# Mutations in a minibinder against an Alicyclobacillus monooxygenase

The target is an antibiotic biosynthesis monooxygenase from Alicyclobacillus, possibly a single domain of the protein. Its binding site spans a helical surface and the edge of an adjoining β-sheet. All structures and binding effects described here come from computation, not from experiment.

Target sequence: MIIVHARVQCKPDKREALLSLVKGLIEATRTENGCLSYRFYEDTEVQNDFLFVEQWETKEHLDTHSKQPAFMKFQEQAPALITSLDIQSYEVHS

Starting binder, 84 residues: QPLRNIDVEALFDDPLYAEPRRLVFEYFREELGLGDSVDPDNLSPEDRADFRSYFAILFQLAMYAFPANMSPEEKREVMRASLQ

The two are predicted to dock like this:
């Protein structure tokens, strides 16, 4: 099992655009083979601070996800909406 | 066991990444509506900081599905390929 944490800082005036983009990404991603969990959280104390929390069955499923149209759209559009991105992944045996 | 650990700020100034950095600048210039003749080596401090952030974000996305133990040359190639 692969766990992914992606921390996102949003530009102050881009919150709605980011949430709209992410909504489409989540809807598409939840239908993908090997997607066990895919959620986007907002920090209650740090403004414009968000976290993706993802669980994937295999590394191969994660690789396939990175090639899907919804991920590629995020890759194209997110850099204009956010000020930072920090992605960490972990292999976990269950 | 972590799959990745990347110091993106160190990569931005590394000559090894000059080609990926140039390719990213083309996207950055277009996105911000900068002129076609803008010199990436002569940006205002604010524009340079924004360019660095843009590079870091694209690098993180490029490395999303890749192992943490890649060589600098392999990381450069992954980054370059993601921009094609």

Initially, the binder's N-terminus lies along target residues I87 to E91, while its third helix sets I57, L61 and Y64 against a largely hydrophobic surface that includes target F71, F74, P79, L85 and I87. Each design mutates the current lead, the best binder so far, and is compared with it. Mutations always refer to the binder.

## Design 1: L3F, F66Q

L3F with F66Q is expected to enhance affinity greatly. In the first helix, position 3 trades target I2 and S89 to E91 for R7 and Q88. Loop residue F66 only grazes target K59, and glutamine makes no lasting contact there. Binder S53 also gains a hydrogen bond to the target T83 backbone. Neither mutation can be credited alone, and both pass into the current lead.

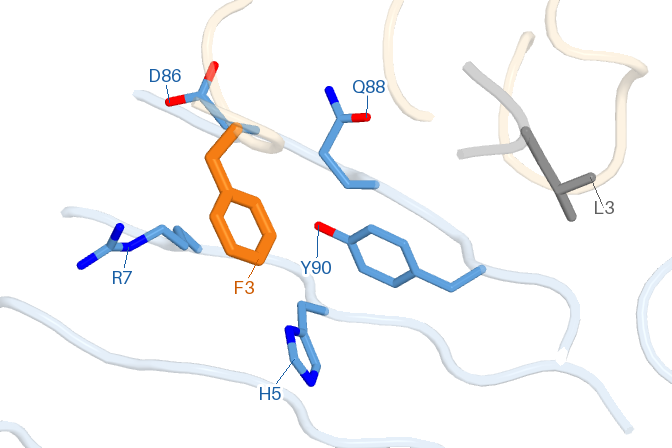
L3F near target R7 and Q88, with the old binder overlaid on the new pose (old side chain gray, new orange, target residues blue). In every panel, a dashed line is a polar contact in that particular model; the text goes by what most predictions agree on, which may be fewer bonds.

## Design 2: I57L, Y64W

Combining I57L and Y64W gives a large predicted loss. Leucine gives up isoleucine's contacts with target P79 and L85. Tryptophan keeps the hydrogen bond to target E54 but leaves L62, H65 and S66 for A6, F52, F74 and L85. The binder shifts, perhaps to accommodate the larger ring, and the pair is dropped.

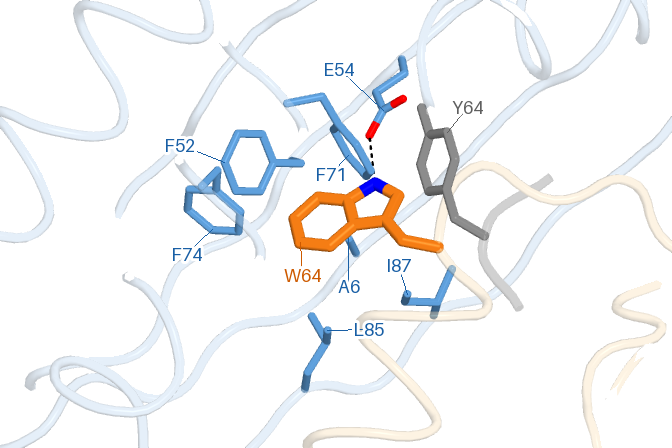
Y64W with target A6, F52, E54, F71 and F74.

## Design 3: L58T, L61Y, Y64F

L58T, L61Y and Y64F together are strongly disfavored by the calculation. These third-helix positions normally cover target P79, F74 and F71, respectively, but the variant cannot be placed reliably. Tyrosine may crowd the space that leucine fills against target F74, Q75 and L85, although the cause remains unresolved. The current lead stands.

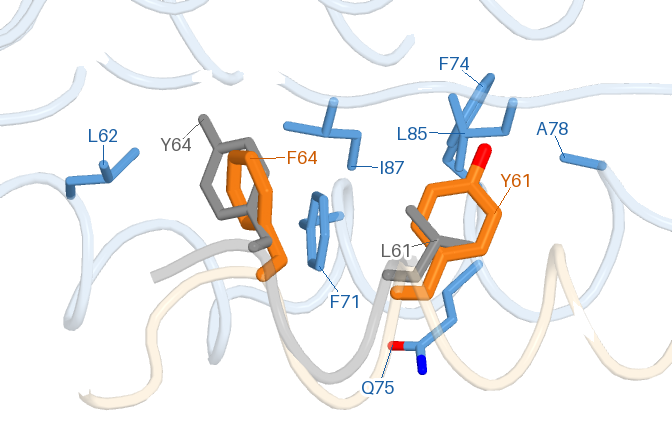
Y64F and L61Y with target F71, F74, L85 and I87.

## Design 4: P2L, F3L, L58R

With P2L, F3L and L58R, predicted affinity is essentially unchanged, and none is retained. Position 2 still touches target Y90, and L3 recovers its backbone hydrogen bond to target S89. R58 stays against target P79 and bonds to the E76 backbone. Since undoing L3F costs nothing evident here, F66Q may account for the earlier gain, unless the other mutations compensate.

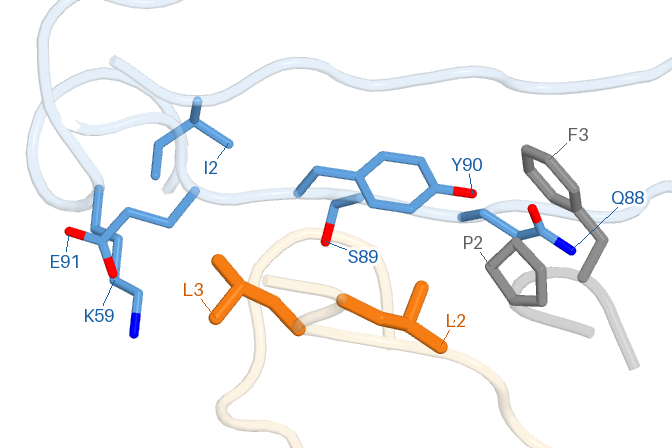
F3L and P2L near target S89, Y90 and E91, with the old binder overlaid on the new pose.

## Design 5: F3D, L58R, Q60M

F3D, L58R and Q60M are computed to be neutral overall, so the current lead remains. Aspartate loses the contacts with target R7 and Q88, again suggesting that F3 is dispensable. R58 keeps target P79. Methionine forfeits glutamine's hydrogen bond to the target I87 backbone but lies along L85, D86 and I87, where nonpolar contact may compensate.

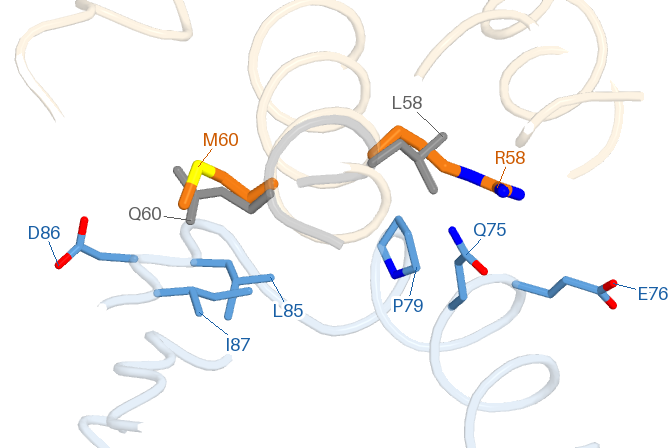
Q60M and L58R with target P79, L85, D86 and I87.

## Design 6: F3T, I57Y

The pair F3T and I57Y is expected to reduce affinity sharply and is discarded. T3 is disengaged, as the tolerated aspartate was, which points toward position 57. Tyrosine there leaves target S84 and reaches A78 and Q75, bonding to the latter's backbone. Its bulk may disturb binder neighbors S53, Y54 and L58, which all lose contacts.

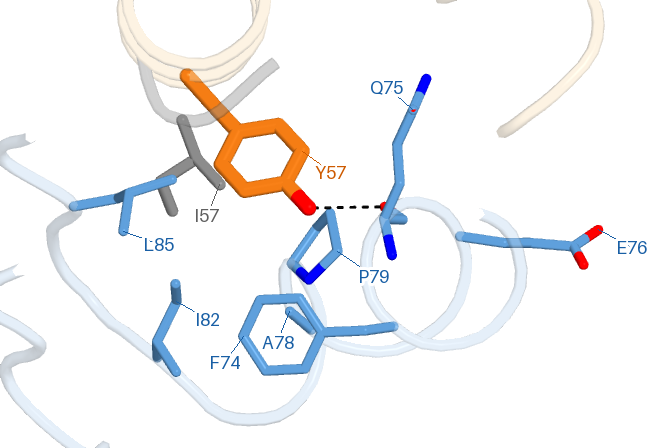
I57Y with target Q75, A78, P79, I82 and L85.

## Design 7: P2I, Y64R

For P2I with Y64R, the predicted loss is large. Position 2 keeps target Y90. Arginine forms a salt bridge with target E54 and stays beside F71 and I87, but loses L62, H65 and S66. The charge pair apparently cannot replace an aromatic ring in these largely nonpolar surroundings, and the design is set aside.

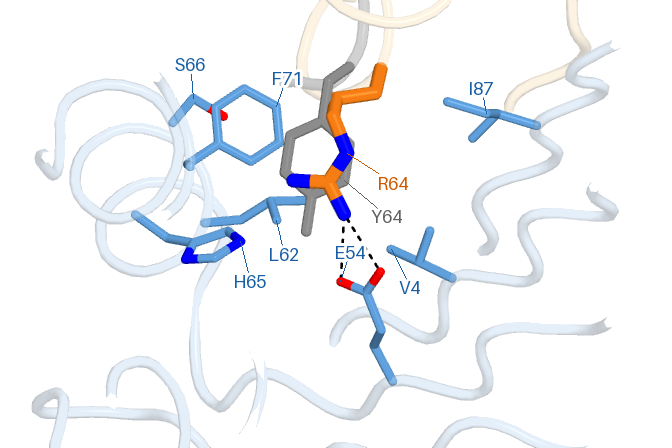
Y64R with target E54, F71 and I87.

## Design 8: F3H, Y54D, I57F

F3H, Y54D and I57F are computed to be highly unfavorable and go no further. H3 makes no persistent contact. Aspartate scarcely reaches target P79, where tyrosine covers both P79 and A80. F57 extends toward target F74, Q75 and A78, while binder L61 loses F74, suggesting that the ring intrudes on its neighbor.

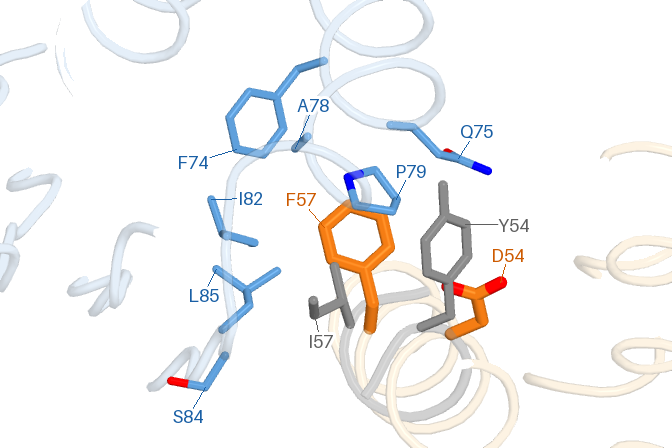
I57F and Y54D with target F74, Q75, A78 and P79.

## Design 9: L61T, A65L

Introducing L61T and A65L produces a large predicted loss, with no dependable binding arrangement. Threonine may be too short and polar to replace leucine against target F74 and L85. Leucine may be too large for the loop position where alanine meets target L62 and D63. Neither is kept.

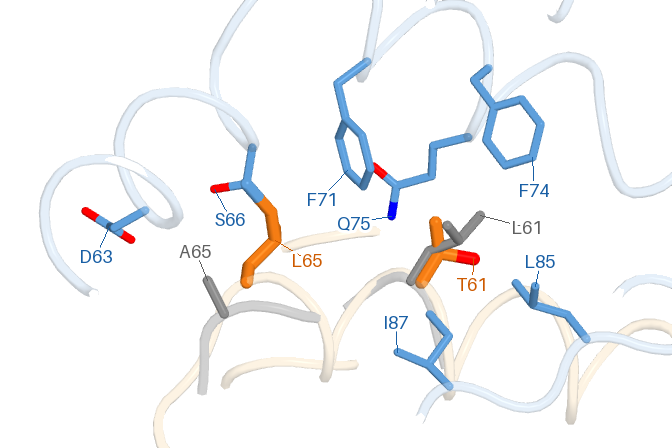
L61T and A65L with target D63, S66, F74 and L85.

## Design 10: P2L, A65Q

P2L plus A65Q is heavily disfavored by the calculation, leaving the current lead in place. L2 adds target Q88 to its Y90 contact, while Q65 exchanges target L62 for S66. Because P2L also appears in a neutral design, the longer side chain at 65 is the likelier problem.

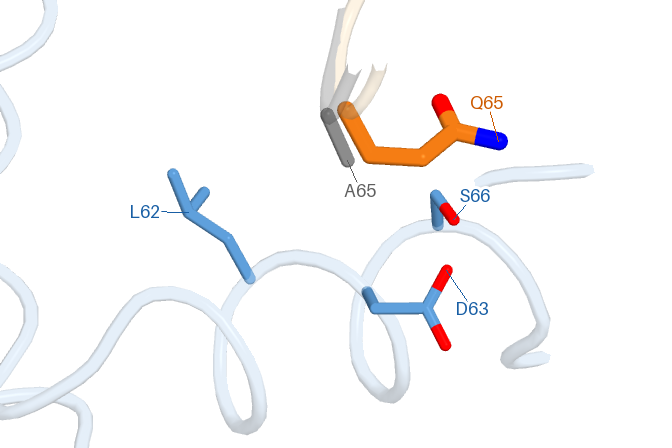
A65Q with target L62, D63 and S66.

## Design 11: P2E, A65S

P2E and A65S leave predicted affinity about the same and are not adopted. Glutamate lets go of target Y90, so that contact seems to matter little. Serine preserves alanine's fit against target L62 and D63 and adds a hydrogen bond to D63, consistent with a position suited to small residues.

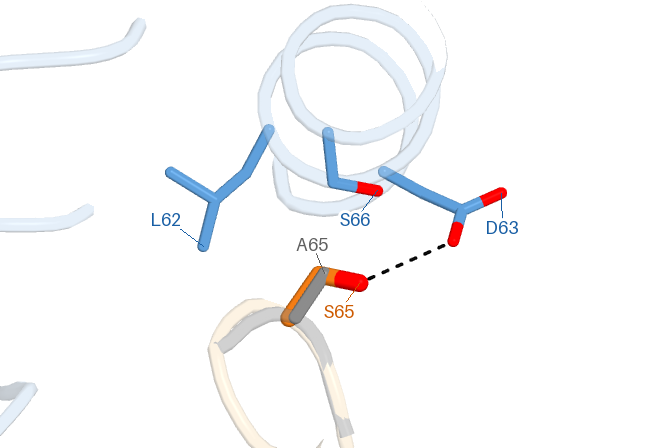
A65S with target L62, D63 and S66.

## Design 12: L58S, Q60A, A65S

L58S, Q60A and A65S are expected to reduce affinity and are rejected. S65, tolerated previously, hydrogen-bonds to target D63 and S66. However, S58 loses target Q75 and nearly loses P79, while A60 keeps only target L85 and no longer reaches I87. Shortening these helix side chains probably outweighs the added polar contacts.

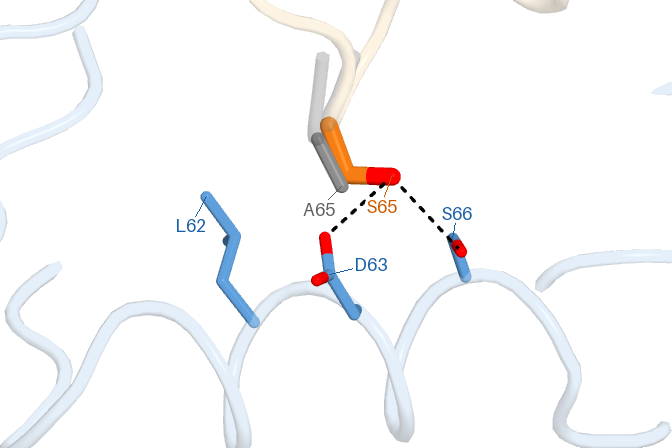
A65S beside target L62, D63 and S66.

## Design 13: Y54F, A65V, P67A

The calculation finds Y54F, A65V and P67A very unfavorable and yields no trustworthy complex. Y54F removes a hydroxyl near target P79 and A80, and P67A loosens a loop that brushes target K59. Branched valine may crowd target L62 and D63, but the effects cannot be separated. The current lead is unchanged.

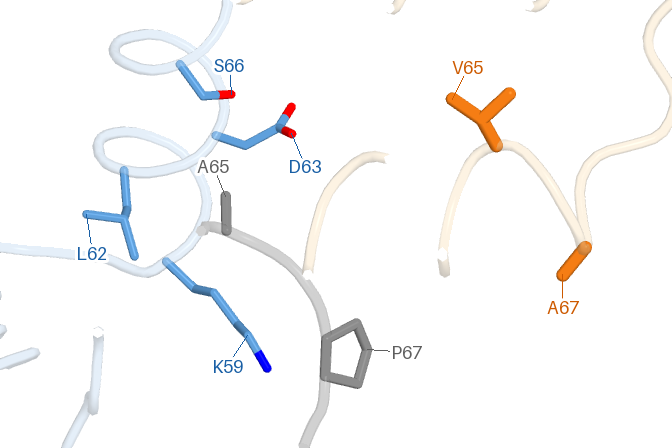
A65V and P67A near target K59, L62 and D63, with the variant overlaid on the earlier design's pose.

## Design 14: Y54W, I57M

Y54W with I57M brings a predicted loss and is not carried forward. Tryptophan still covers target P79 and A80, and methionine retains target P79, I82, S84 and L85. The contacts do not explain the result, though methionine's greater flexibility could carry a cost.

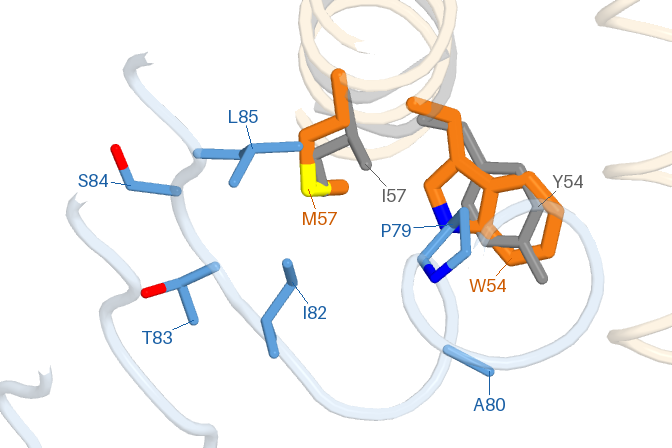
I57M and Y54W with target P79, A80, I82 and L85.

## Design 15: P2F, L61M, Y64S

Together, P2F, L61M and Y64S are expected to reduce affinity substantially, and they are dropped. F2 only skims target S89 and Y90, while M61 preserves leucine's partners. Serine keeps just target I87, abandoning E54, L62, H65, S66 and F71. The space vacated by the ring is the most plausible cause.

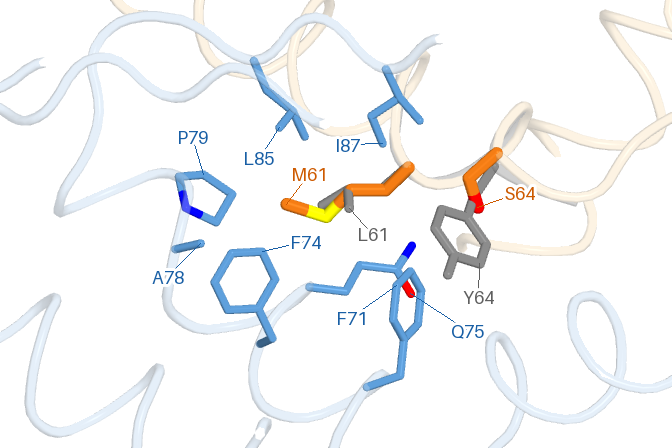
Y64S and L61M with target F71, F74, L85 and I87.

## Design 16: P2I, I57S, A65R

P2I, I57S and A65R give a large predicted loss, and the binder's placement becomes uncertain. Position 2 has seemed permissive. More probably, serine underfills the hydrophobic patch at target P79, I82 and L85, or arginine overfills the space beside target L62 and D63. The current lead stays.

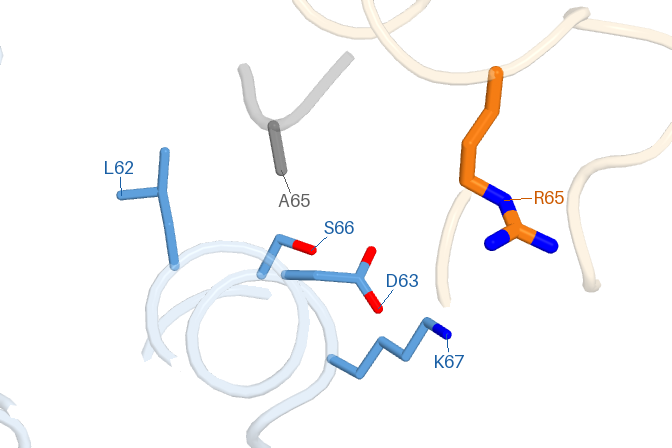
A65R near target L62, D63 and S66, with the variant overlaid on the earlier design's pose.

## Design 17: P2R, I57N

P2R paired with I57N is computed to be strongly unfavorable and is discarded. R2 leaves target Y90, as the tolerated glutamate did. Asparagine keeps target P79 and I82 but replaces hydrophobic contact with L85 by a hydrogen bond to its backbone. This patch appears to favor both the shape and the nonpolar character of isoleucine.

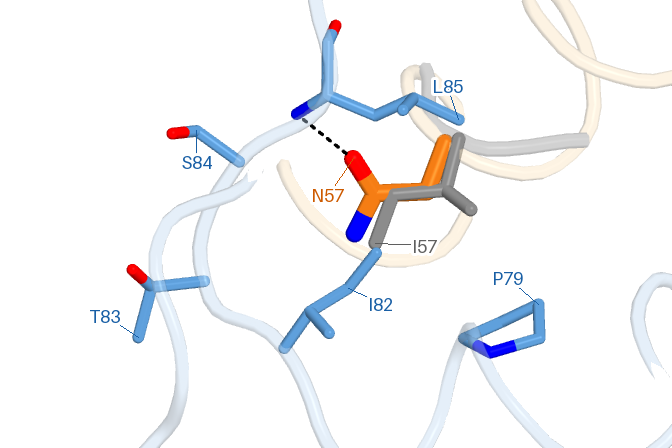
I57N with target P79, I82 and L85.

## Design 18: S53W, Y54Q

S53W and Y54Q are markedly disfavored by the calculation, and neither is retained. Tryptophan lies over target I82, T83 and S84, bonding to the I82 backbone where serine bonds to that of T83. Glutamine loses target A80 and makes only marginal contact with P79. Crowding is also possible, since binder I57 loses target S84.

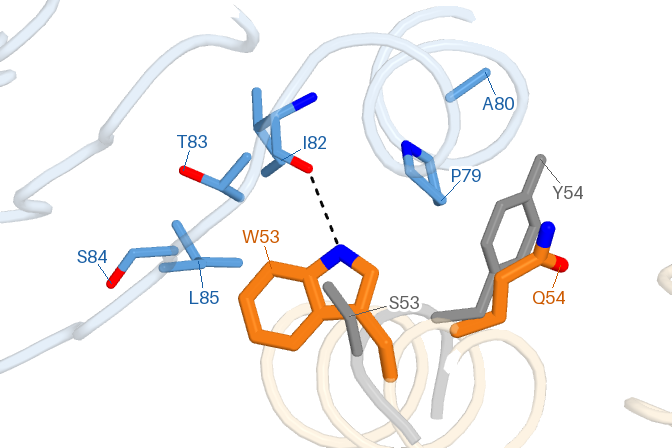
S53W and Y54Q with target P79, A80, I82, T83 and S84.

## Design 19: G35P, D50E, Y64F

G35P, D50E and Y64F are expected to enhance affinity, and all enter the current lead. Loop position 35 stays off the interface. In the third helix, the longer glutamate forms a salt bridge with target K11 that aspartate does not make. F64 loses target E54 and H65 but retains L62, S66, F71 and I87, and its backbone bonds to target S89. Binder Q66 now hydrogen-bonds to target K59 and D63. Individual contributions are unresolved, but Y64F alone seems unlikely to explain the loss in design 3.

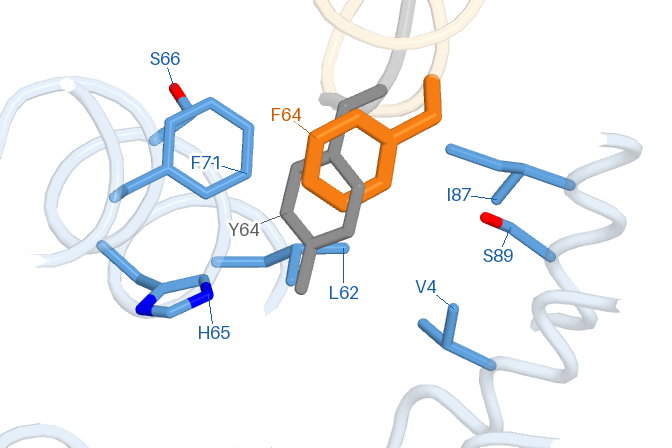
Y64F with target L62, S66, F71, I87 and S89.

## The resulting binder

Design 19 is the best overall, carrying L3F, G35P, D50E, Y64F and F66Q. Its interface is modelled with confidence, and its predicted gain over the starting binder is large.

Final sequence: QPFRNIDVEALFDDPLYAEPRRLVFEYFREELGLPDSVDPDNLSPEDRAEFRSYFAILFQLAMFAQPANMSPEEKREVMRASLQ

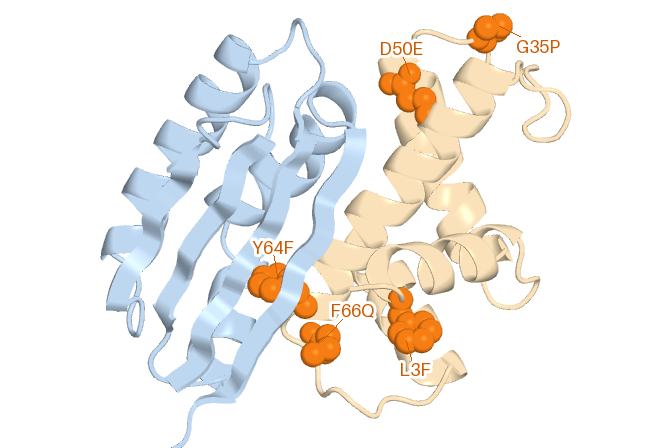
The whole final complex, with the target pale blue, the binder pale orange and side chains that differ from the start as orange spheres.

## What the target wants from a binder

The predictions favor a closely fitted hydrophobic face on the binder's third helix: isoleucine at 57 against target P79, I82 and L85, leucine at 61 against target F71, F74 and L85, and phenylalanine or tyrosine at 64 against target L62, F71 and I87. Flanking these, they favor tyrosine at 54 over target P79 and A80, long side chains at 58 (leucine or arginine) and 60 (glutamine or methionine), and alanine or serine at 65.

Polar contacts line the rim of the preferred model, where binder E50 pairs with target K11, binder S53 bonds to the target T83 backbone, and binder Q66 engages target K59 and D63. Binder positions 2 and 3 appear to contribute little.

Because mutations always come in combination, each preference is an inference. The calculations argue against replacing I57 or L61, removing or enlarging the ring at 64, shortening 58 and 60 together, or adding bulk at 65. A new hydrogen bond or salt bridge is not expected to make up for a poorer hydrophobic fit.